The target is a bacterial 8-oxo-dGTP diphosphatase.

Target sequence: MIMTTICYLQKDGKTLFMHRIKKKNDINEGKWIGVGGKFEPGEDPETCVTREVYEETGYVLDKLNFVGFVTFPGIVNGEDEGMFLFTSDCFHGSFKPSVDEGQLEWIPDEKIPQLNLWEGDRYFFDWFKQDRKVLACFTYENDQLVQKKIHFY

Starting minibinder sequence: MTKYEEFAGLIEQGKRMAGSEAAAYFNALYAEVRSAADQSTDPEEQRQFRQLLPQILAELAKQ

Co-folded model of the target and the binder:
Amino acid sequence: MIMTTICYLQKDGKTLFMHRIKKKNDINEGKWIGVGGKFEPGEDPETCVTREVYEETGYVLDKLNFVGFVTFPGIVNGEDEGMFLFTSDCFHGSFKPSVDEGQLEWIPDEKIPQLNLWEGDRYFFDWFKQDRKVLACFTYENDQLVQKKIHFY
Amino acid sequence: MTKYEEFAGLIEQGKRMAGSEAAAYFNALYAEVRSAADQSTDPEEQRQFRQLLPQILAELAKQ
């Protein structure tokens, strides 16, 4: 299983998204996603997400909110992905965006429903509004969400 | 003294700095240690360097 993290940074009624427009053969091409990436050897979820946020944005996380864990059967060339989902509204540092994966943009929260999101990712914004933790499994076929399981704990 | 011990010593030196000087120091040190980890051909050395990165980020979090 490929292990990943994703974080949605939140400030002043806005959420930071990566618009995936700069990488050829990116399965996320044209999508708006949170900041994150794959584990490196020896990482746990917190070290991974802290590193990815720092390397992609220049921000240093002061606080993490763990939201849940989402599996995606077969999404990486037939291999399963497991993704740890976080938010943070407490971070500091100098914004130094990496341009390698796309363009970072602060999106007003009221405009998020209008973004080109993965359909499963739309559920995250409901999950952020409550305190229970989530275990979920999202199955995609041809970029369409064809099955979902969502459990709150 | 190994490169790992040199980097660890540089982290300890940075803890004595204050304010924006400490932030600039640790941002630069992070980039140096990350580059060394990526370029190393020794898996044990790579692991050692990567273990220092969370420590540098913890110091940046204090700033």

Every structure and binding outcome here comes from computation, and none has been measured.

Trial 1. Could Leu57Met weaken the starting design's interaction with the target?

Result: Unlikely; predicted binding stays similar, and the starting sequence remains the working design. Leu57, in the binder's third helix, rests against target Thr50, Arg51 and Tyr54. Methionine keeps only the Tyr54 contact, yet its flexible, nonpolar chain seems an adequate substitute.

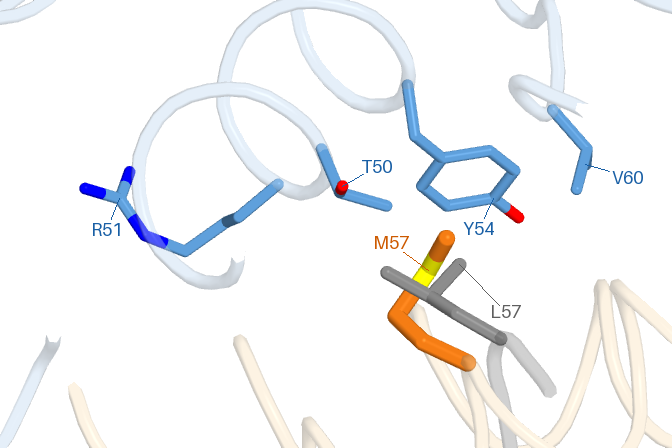
Leu57Met beside target Thr50, Arg51, Tyr54 and Val60, with the old side chain gray, the new one orange and target residues blue. Only one of the repeated predictions is pictured each time, with dashes for its possible hydrogen bonds; the description keeps to bonds found in a majority of the models.

Trial 2. Does Asn27Asp disrupt the binder's association with the target?

Result: No, predicted association improves, and Asp27 joins the working design. Asn27, in the binder's second helix, hydrogen bonds to target Tyr54. Aspartate preserves that bond and adds a salt bridge to Lys96 on a target loop, which probably explains the gain.

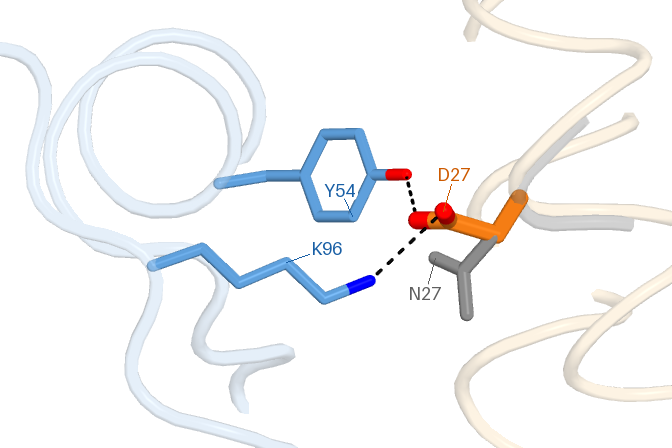
Asn27Asp with target Tyr54 and Lys96.

Trial 3. If Asp27Val were adopted, would it be worth keeping?

Result: No, predicted binding falls sharply. The variant cannot be placed reliably on the target. Valine can neither hydrogen bond to target Tyr54 nor pair with Lys96, suggesting that this position needs a polar group.

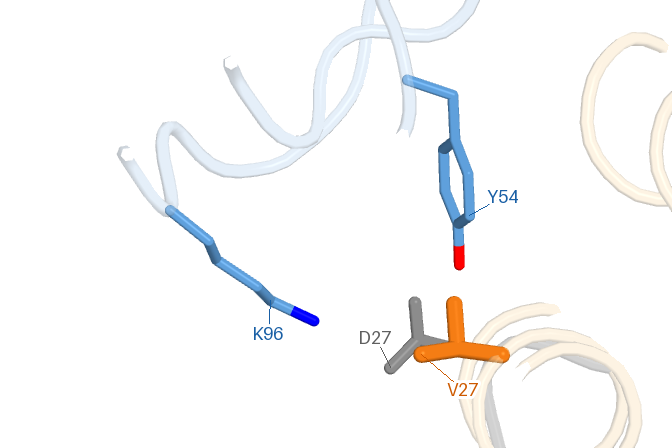
Asp27Val laid onto the earlier design's pose, with target Tyr54 and Lys96.

Trial 4. What verdict would you give Arg34Ser/Leu57Val/Leu60Val?

Result: Very unfavourable; computed binding drops steeply, and no dependable pose emerges. In the working design, Arg34 in the second helix forms salt bridges with target Glu40 and Glu55, while Leu60 in the third lies against target Tyr54 and Val60. Serine removes the charge and the valines shorten nonpolar side chains, but their effects cannot be separated.

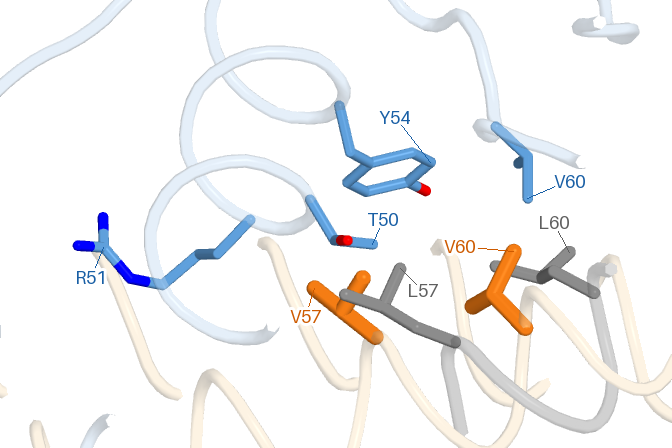
Leu57Val/Leu60Val with target Thr50, Arg51, Tyr54 and Val60.

Trial 5. Is the Leu57Phe variant a stronger binder than the working design?

Result: No, it is predicted to be far weaker. Its position on the target becomes uncertain. Since methionine is tolerated here, the space leucine fills beside target Thr50, Arg51 and Tyr54 may accept a pliable chain but not a broad, rigid ring.

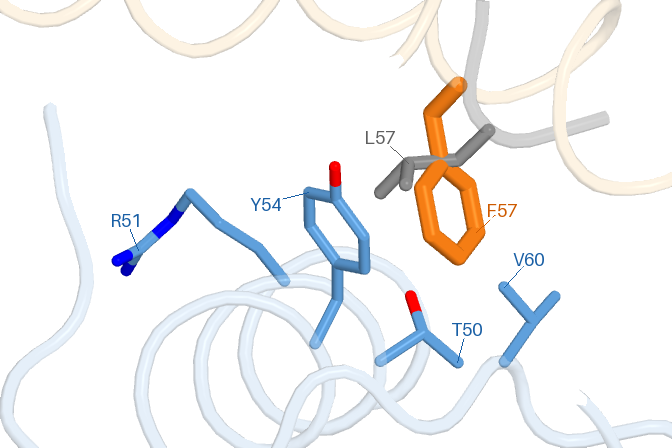
Leu57Phe with target Thr50, Arg51, Tyr54 and Val60.

Trial 6. Give me a call on Asp27Ile/Leu57Tyr/Ala61Thr: keep, cut, or indifferent?

Result: Cut; modelled binding is much worse, with no trustworthy arrangement of the complex. Isoleucine cannot make Asp27's polar bonds, and tyrosine again puts a ring at binder position 57. Ala61, late in the third helix, only grazes the target's loops. The first two changes resemble earlier losses, though none is isolated here.

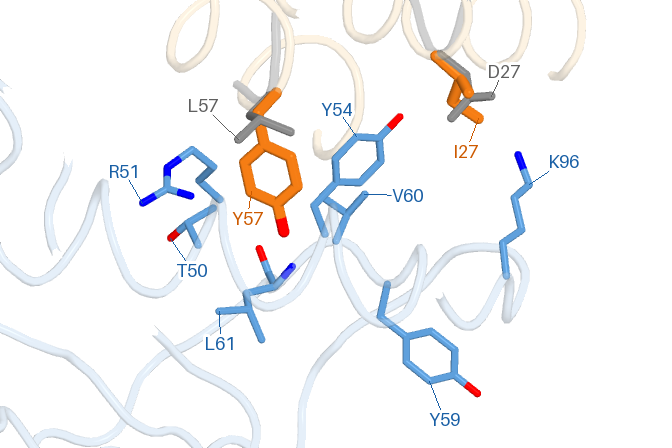
Leu57Tyr and Asp27Ile laid onto the earlier design's pose, with target Thr50, Arg51, Tyr54, Tyr59, Val60, Leu61 and Lys96.

Trial 7. Could Gln63Leu weaken the interaction with the target?

Result: Unlikely; it is predicted to strengthen it, and Leu63 is carried forward. This last residue of the binder only brushes target His92, whether glutamine or leucine, so the contacts do not explain the gain.

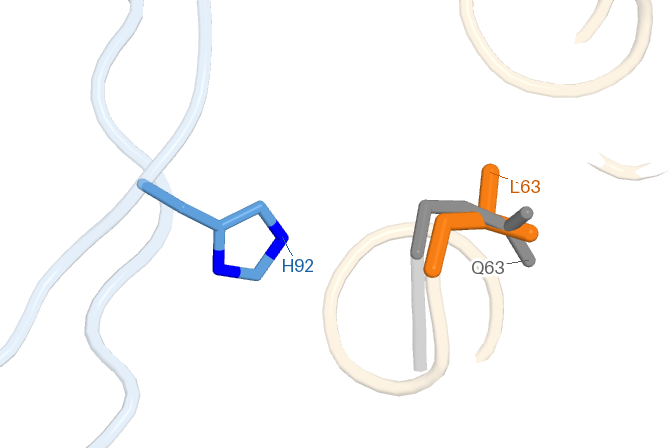
Gln63Leu with target His92.

Trial 8. Does Arg34Lys disrupt association with the target?

Result: Yes, predicted association weakens, so Arg34 stays. Lysine retains the salt bridges to target Glu40 and Glu55 and, like arginine, sits near the positive charge of target Arg51. With the partners unchanged, one possible explanation is that arginine's broad guanidinium group spans the glutamates better than lysine's amine.

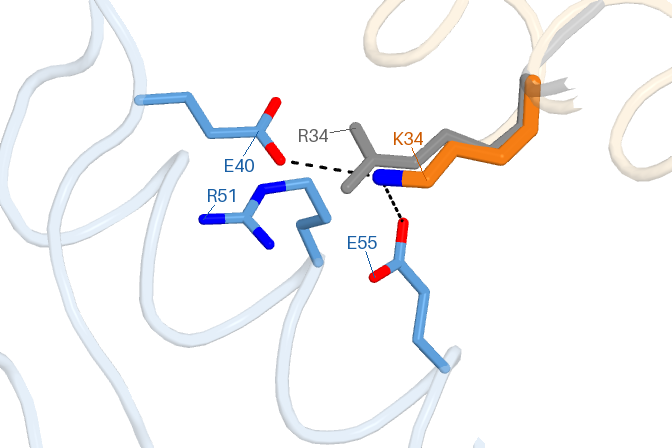
Arg34Lys with target Glu40, Arg51 and Glu55.

Trial 9. If Pro54Arg were adopted, would it be worth keeping?

Result: Yes, computed binding improves, and Arg54 enters the working design. Although Pro54 touches target Thr47 in the starting model, neither residue makes a persistent contact in this comparison. Elsewhere, binder Arg50 gains packing against target Pro41, while Leu57 loses target Thr50 and Leu60 loses target Val60. The benefit may be indirect: proline strains helices, and replacing it could let the third helix settle differently.

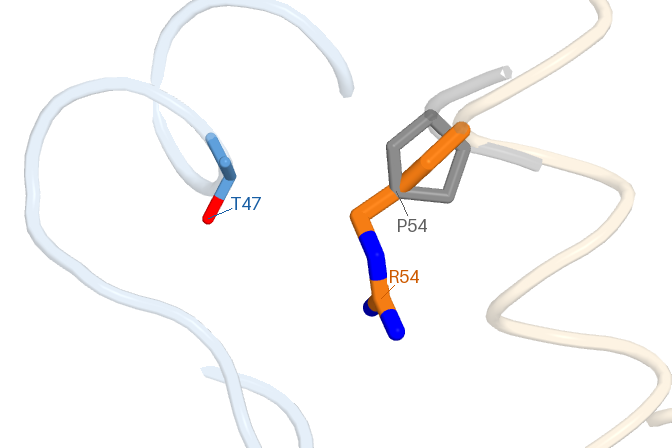
Pro54Arg with target Thr47.

Trial 10. What verdict would you give Glu32Arg?

Result: Neutral; predicted binding is essentially flat, and Glu32 is retained. Neither side chain at this second-helix position engages the target consistently, which probably explains why reversing the charge matters so little.

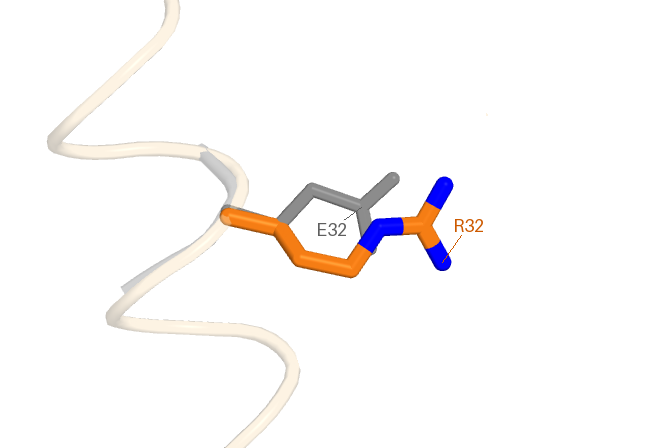
Glu32Arg, with no target residue close enough to be drawn.

Trial 11. Is the Arg34Asn variant a stronger binder than the working design?

Result: No, it is expected to be much weaker. Short, neutral asparagine loses the salt bridges to target Glu40 and Glu55 and makes only glancing contact with the latter. Polarity alone seems insufficient without reach and positive charge.

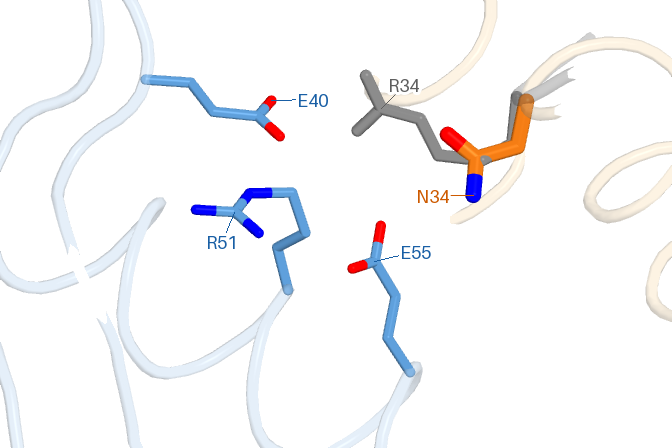
Arg34Asn with target Glu40, Arg51 and Glu55.

Trial 12. Give me a call on Lys3Arg/Leu57Ile/Ala61Gln: keep, cut, or indifferent?

Result: Keep; predicted binding improves, and all three pass into the working design. Position 3, in the binder's first helix, has no lasting target contact before or after. Ile57 packs against target Arg51 and Tyr54, as leucine does. Where Ala61 scarcely reaches the target, Gln61 presses against its Val60 and hydrogen bonds to the backbone of its Leu61. Binder Leu60 also regains contact with target Val60. Glutamine's reach is a plausible contributor, but the gain belongs to the set.

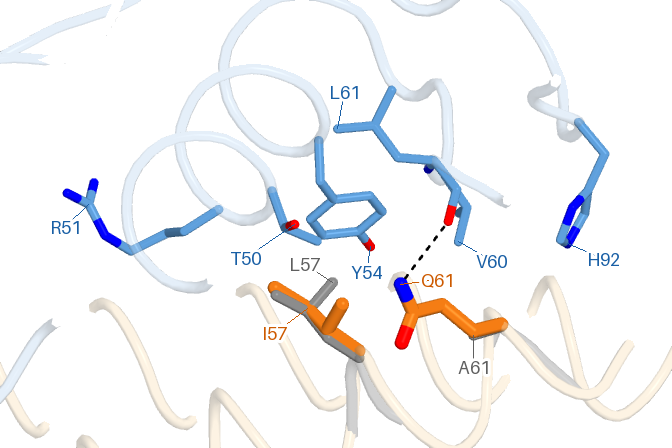
Leu57Ile/Ala61Gln with target Thr50, Arg51, Tyr54, Val60, Leu61 and His92.

Trial 13. Could Tyr30Phe weaken the interaction with the target?

Result: Yes, the prediction is that it does, so Tyr30 remains. This second-helix residue lays its ring against target Tyr54 and Glu55 and hydrogen bonds to Glu55. Phenylalanine preserves the packing but lacks the hydroxyl, pointing to the lost hydrogen bond as the cause.

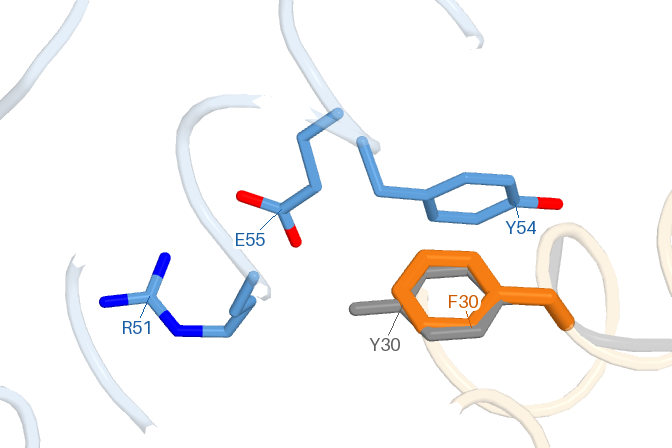
Tyr30Phe with target Arg51, Tyr54 and Glu55.

Trial 14. Does Asp27Trp/Tyr30Met/Arg34Asp disrupt association with the target?

Result: Yes, predicted association is severely disrupted. The model finds no convincing way to seat the binder. The substitutions remove the charge that pairs with target Lys96, take away the hydroxyl that bonds to Glu55, and put an acid where arginine meets Glu40 and Glu55. Any or all could be responsible.

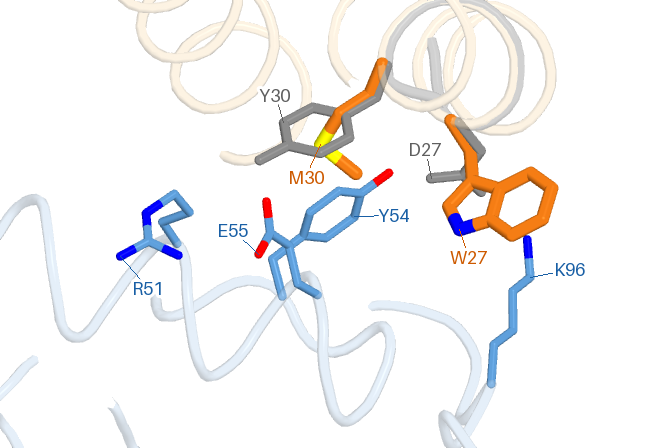
Asp27Trp/Tyr30Met laid onto the earlier design's pose, with target Arg51, Tyr54, Glu55 and Lys96.

Trial 15. If Gln61Leu were adopted, would it be worth keeping?

Result: No, modelled binding declines, and Gln61 stays. Leucine packs against target Val60 and Asp62 but cannot hydrogen bond to the backbone of target Leu61. Binder Leu60 also loses its contact with target Val60. This loop appears to suit a side chain that can both pack and hydrogen bond.

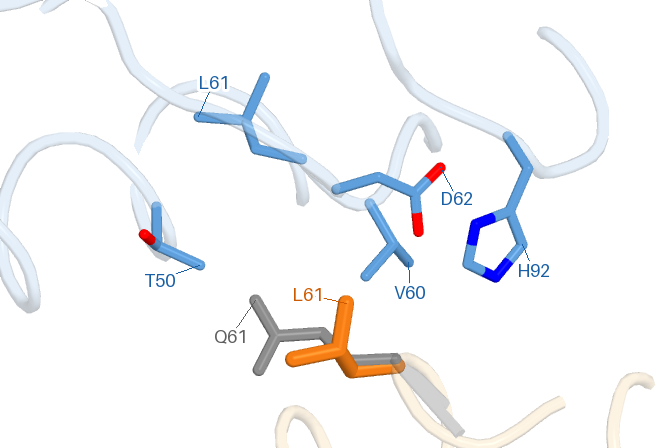
Gln61Leu with target Thr50, Val60, Leu61, Asp62 and His92.

Trial 16. What verdict would you give Arg34Glu?

Result: Strongly unfavourable; predicted binding goes far down, and Arg34 is kept. The salt bridges to target Glu40 and Glu55 disappear, and the new negative charge lies close to Glu55, where it is probably repelled. New packing between binder Arg50 and target Glu40 does not make up the loss.

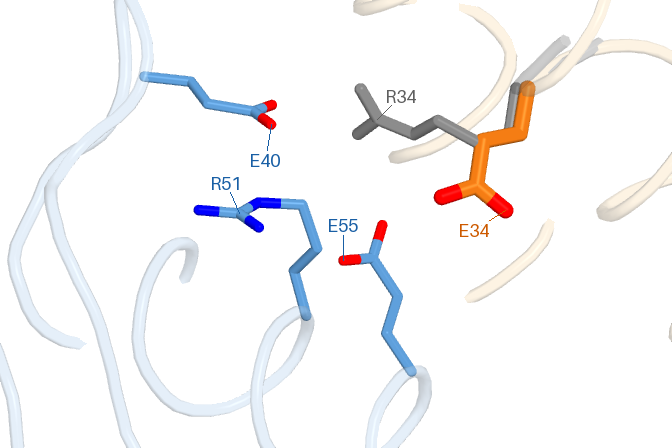
Arg34Glu with target Glu40, Arg51 and Glu55.

The best design overall comes from trial 12 and carries Lys3Arg/Asn27Asp/Pro54Arg/Leu57Ile/Ala61Gln/Gln63Leu. It has a confidently modelled interface and is predicted to bind far better than the starting design.

Final sequence: MTRYEEFAGLIEQGKRMAGSEAAAYFDALYAEVRSAADQSTDPEEQRQFRQLLRQIIAELQKL

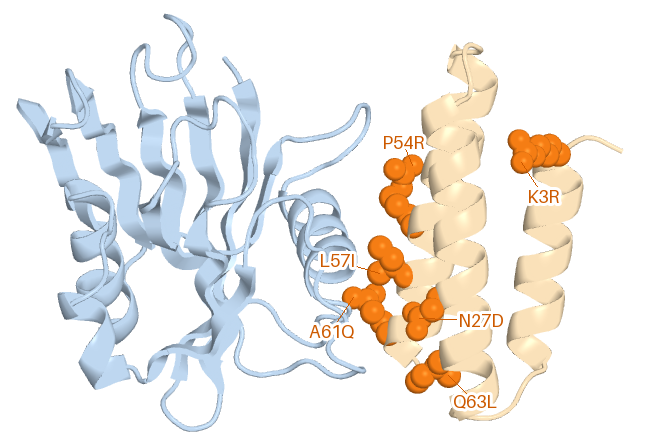
The whole final complex, with the target pale blue, the binder pale orange and the side chains that differ from the start as orange spheres.

The predictions favour a binder that surrounds target Tyr54 and meets the nearby charges with complementary side chains. On the binder's second helix, they favour aspartate at 27 for target Tyr54 and Lys96, tyrosine at 30 for its packing and its hydrogen bond to target Glu55, and arginine at 34 for target Glu40 and Glu55.

On the third helix, they favour a nonpolar, nonaromatic side chain such as leucine or isoleucine at 57, against target Arg51 and Tyr54, and glutamine at 61 to reach the target's loop backbone. Binder Leu60 covers target Tyr54 and Val60 and makes a backbone hydrogen bond with His92, while binder Arg50 packs against target Pro41 and bonds to its backbone, though neither is tested alone. Arg54, which rests on target Thr47 in the final model, and Leu63 are also preferred, for less certain reasons.

The predictions argue against a nonpolar residue at binder position 27, losing the hydroxyl at 30, an aromatic ring at 57 and leucine at 61. At 34, even lysine is computed to weaken binding, and the neutral and acidic replacements tried cost far more.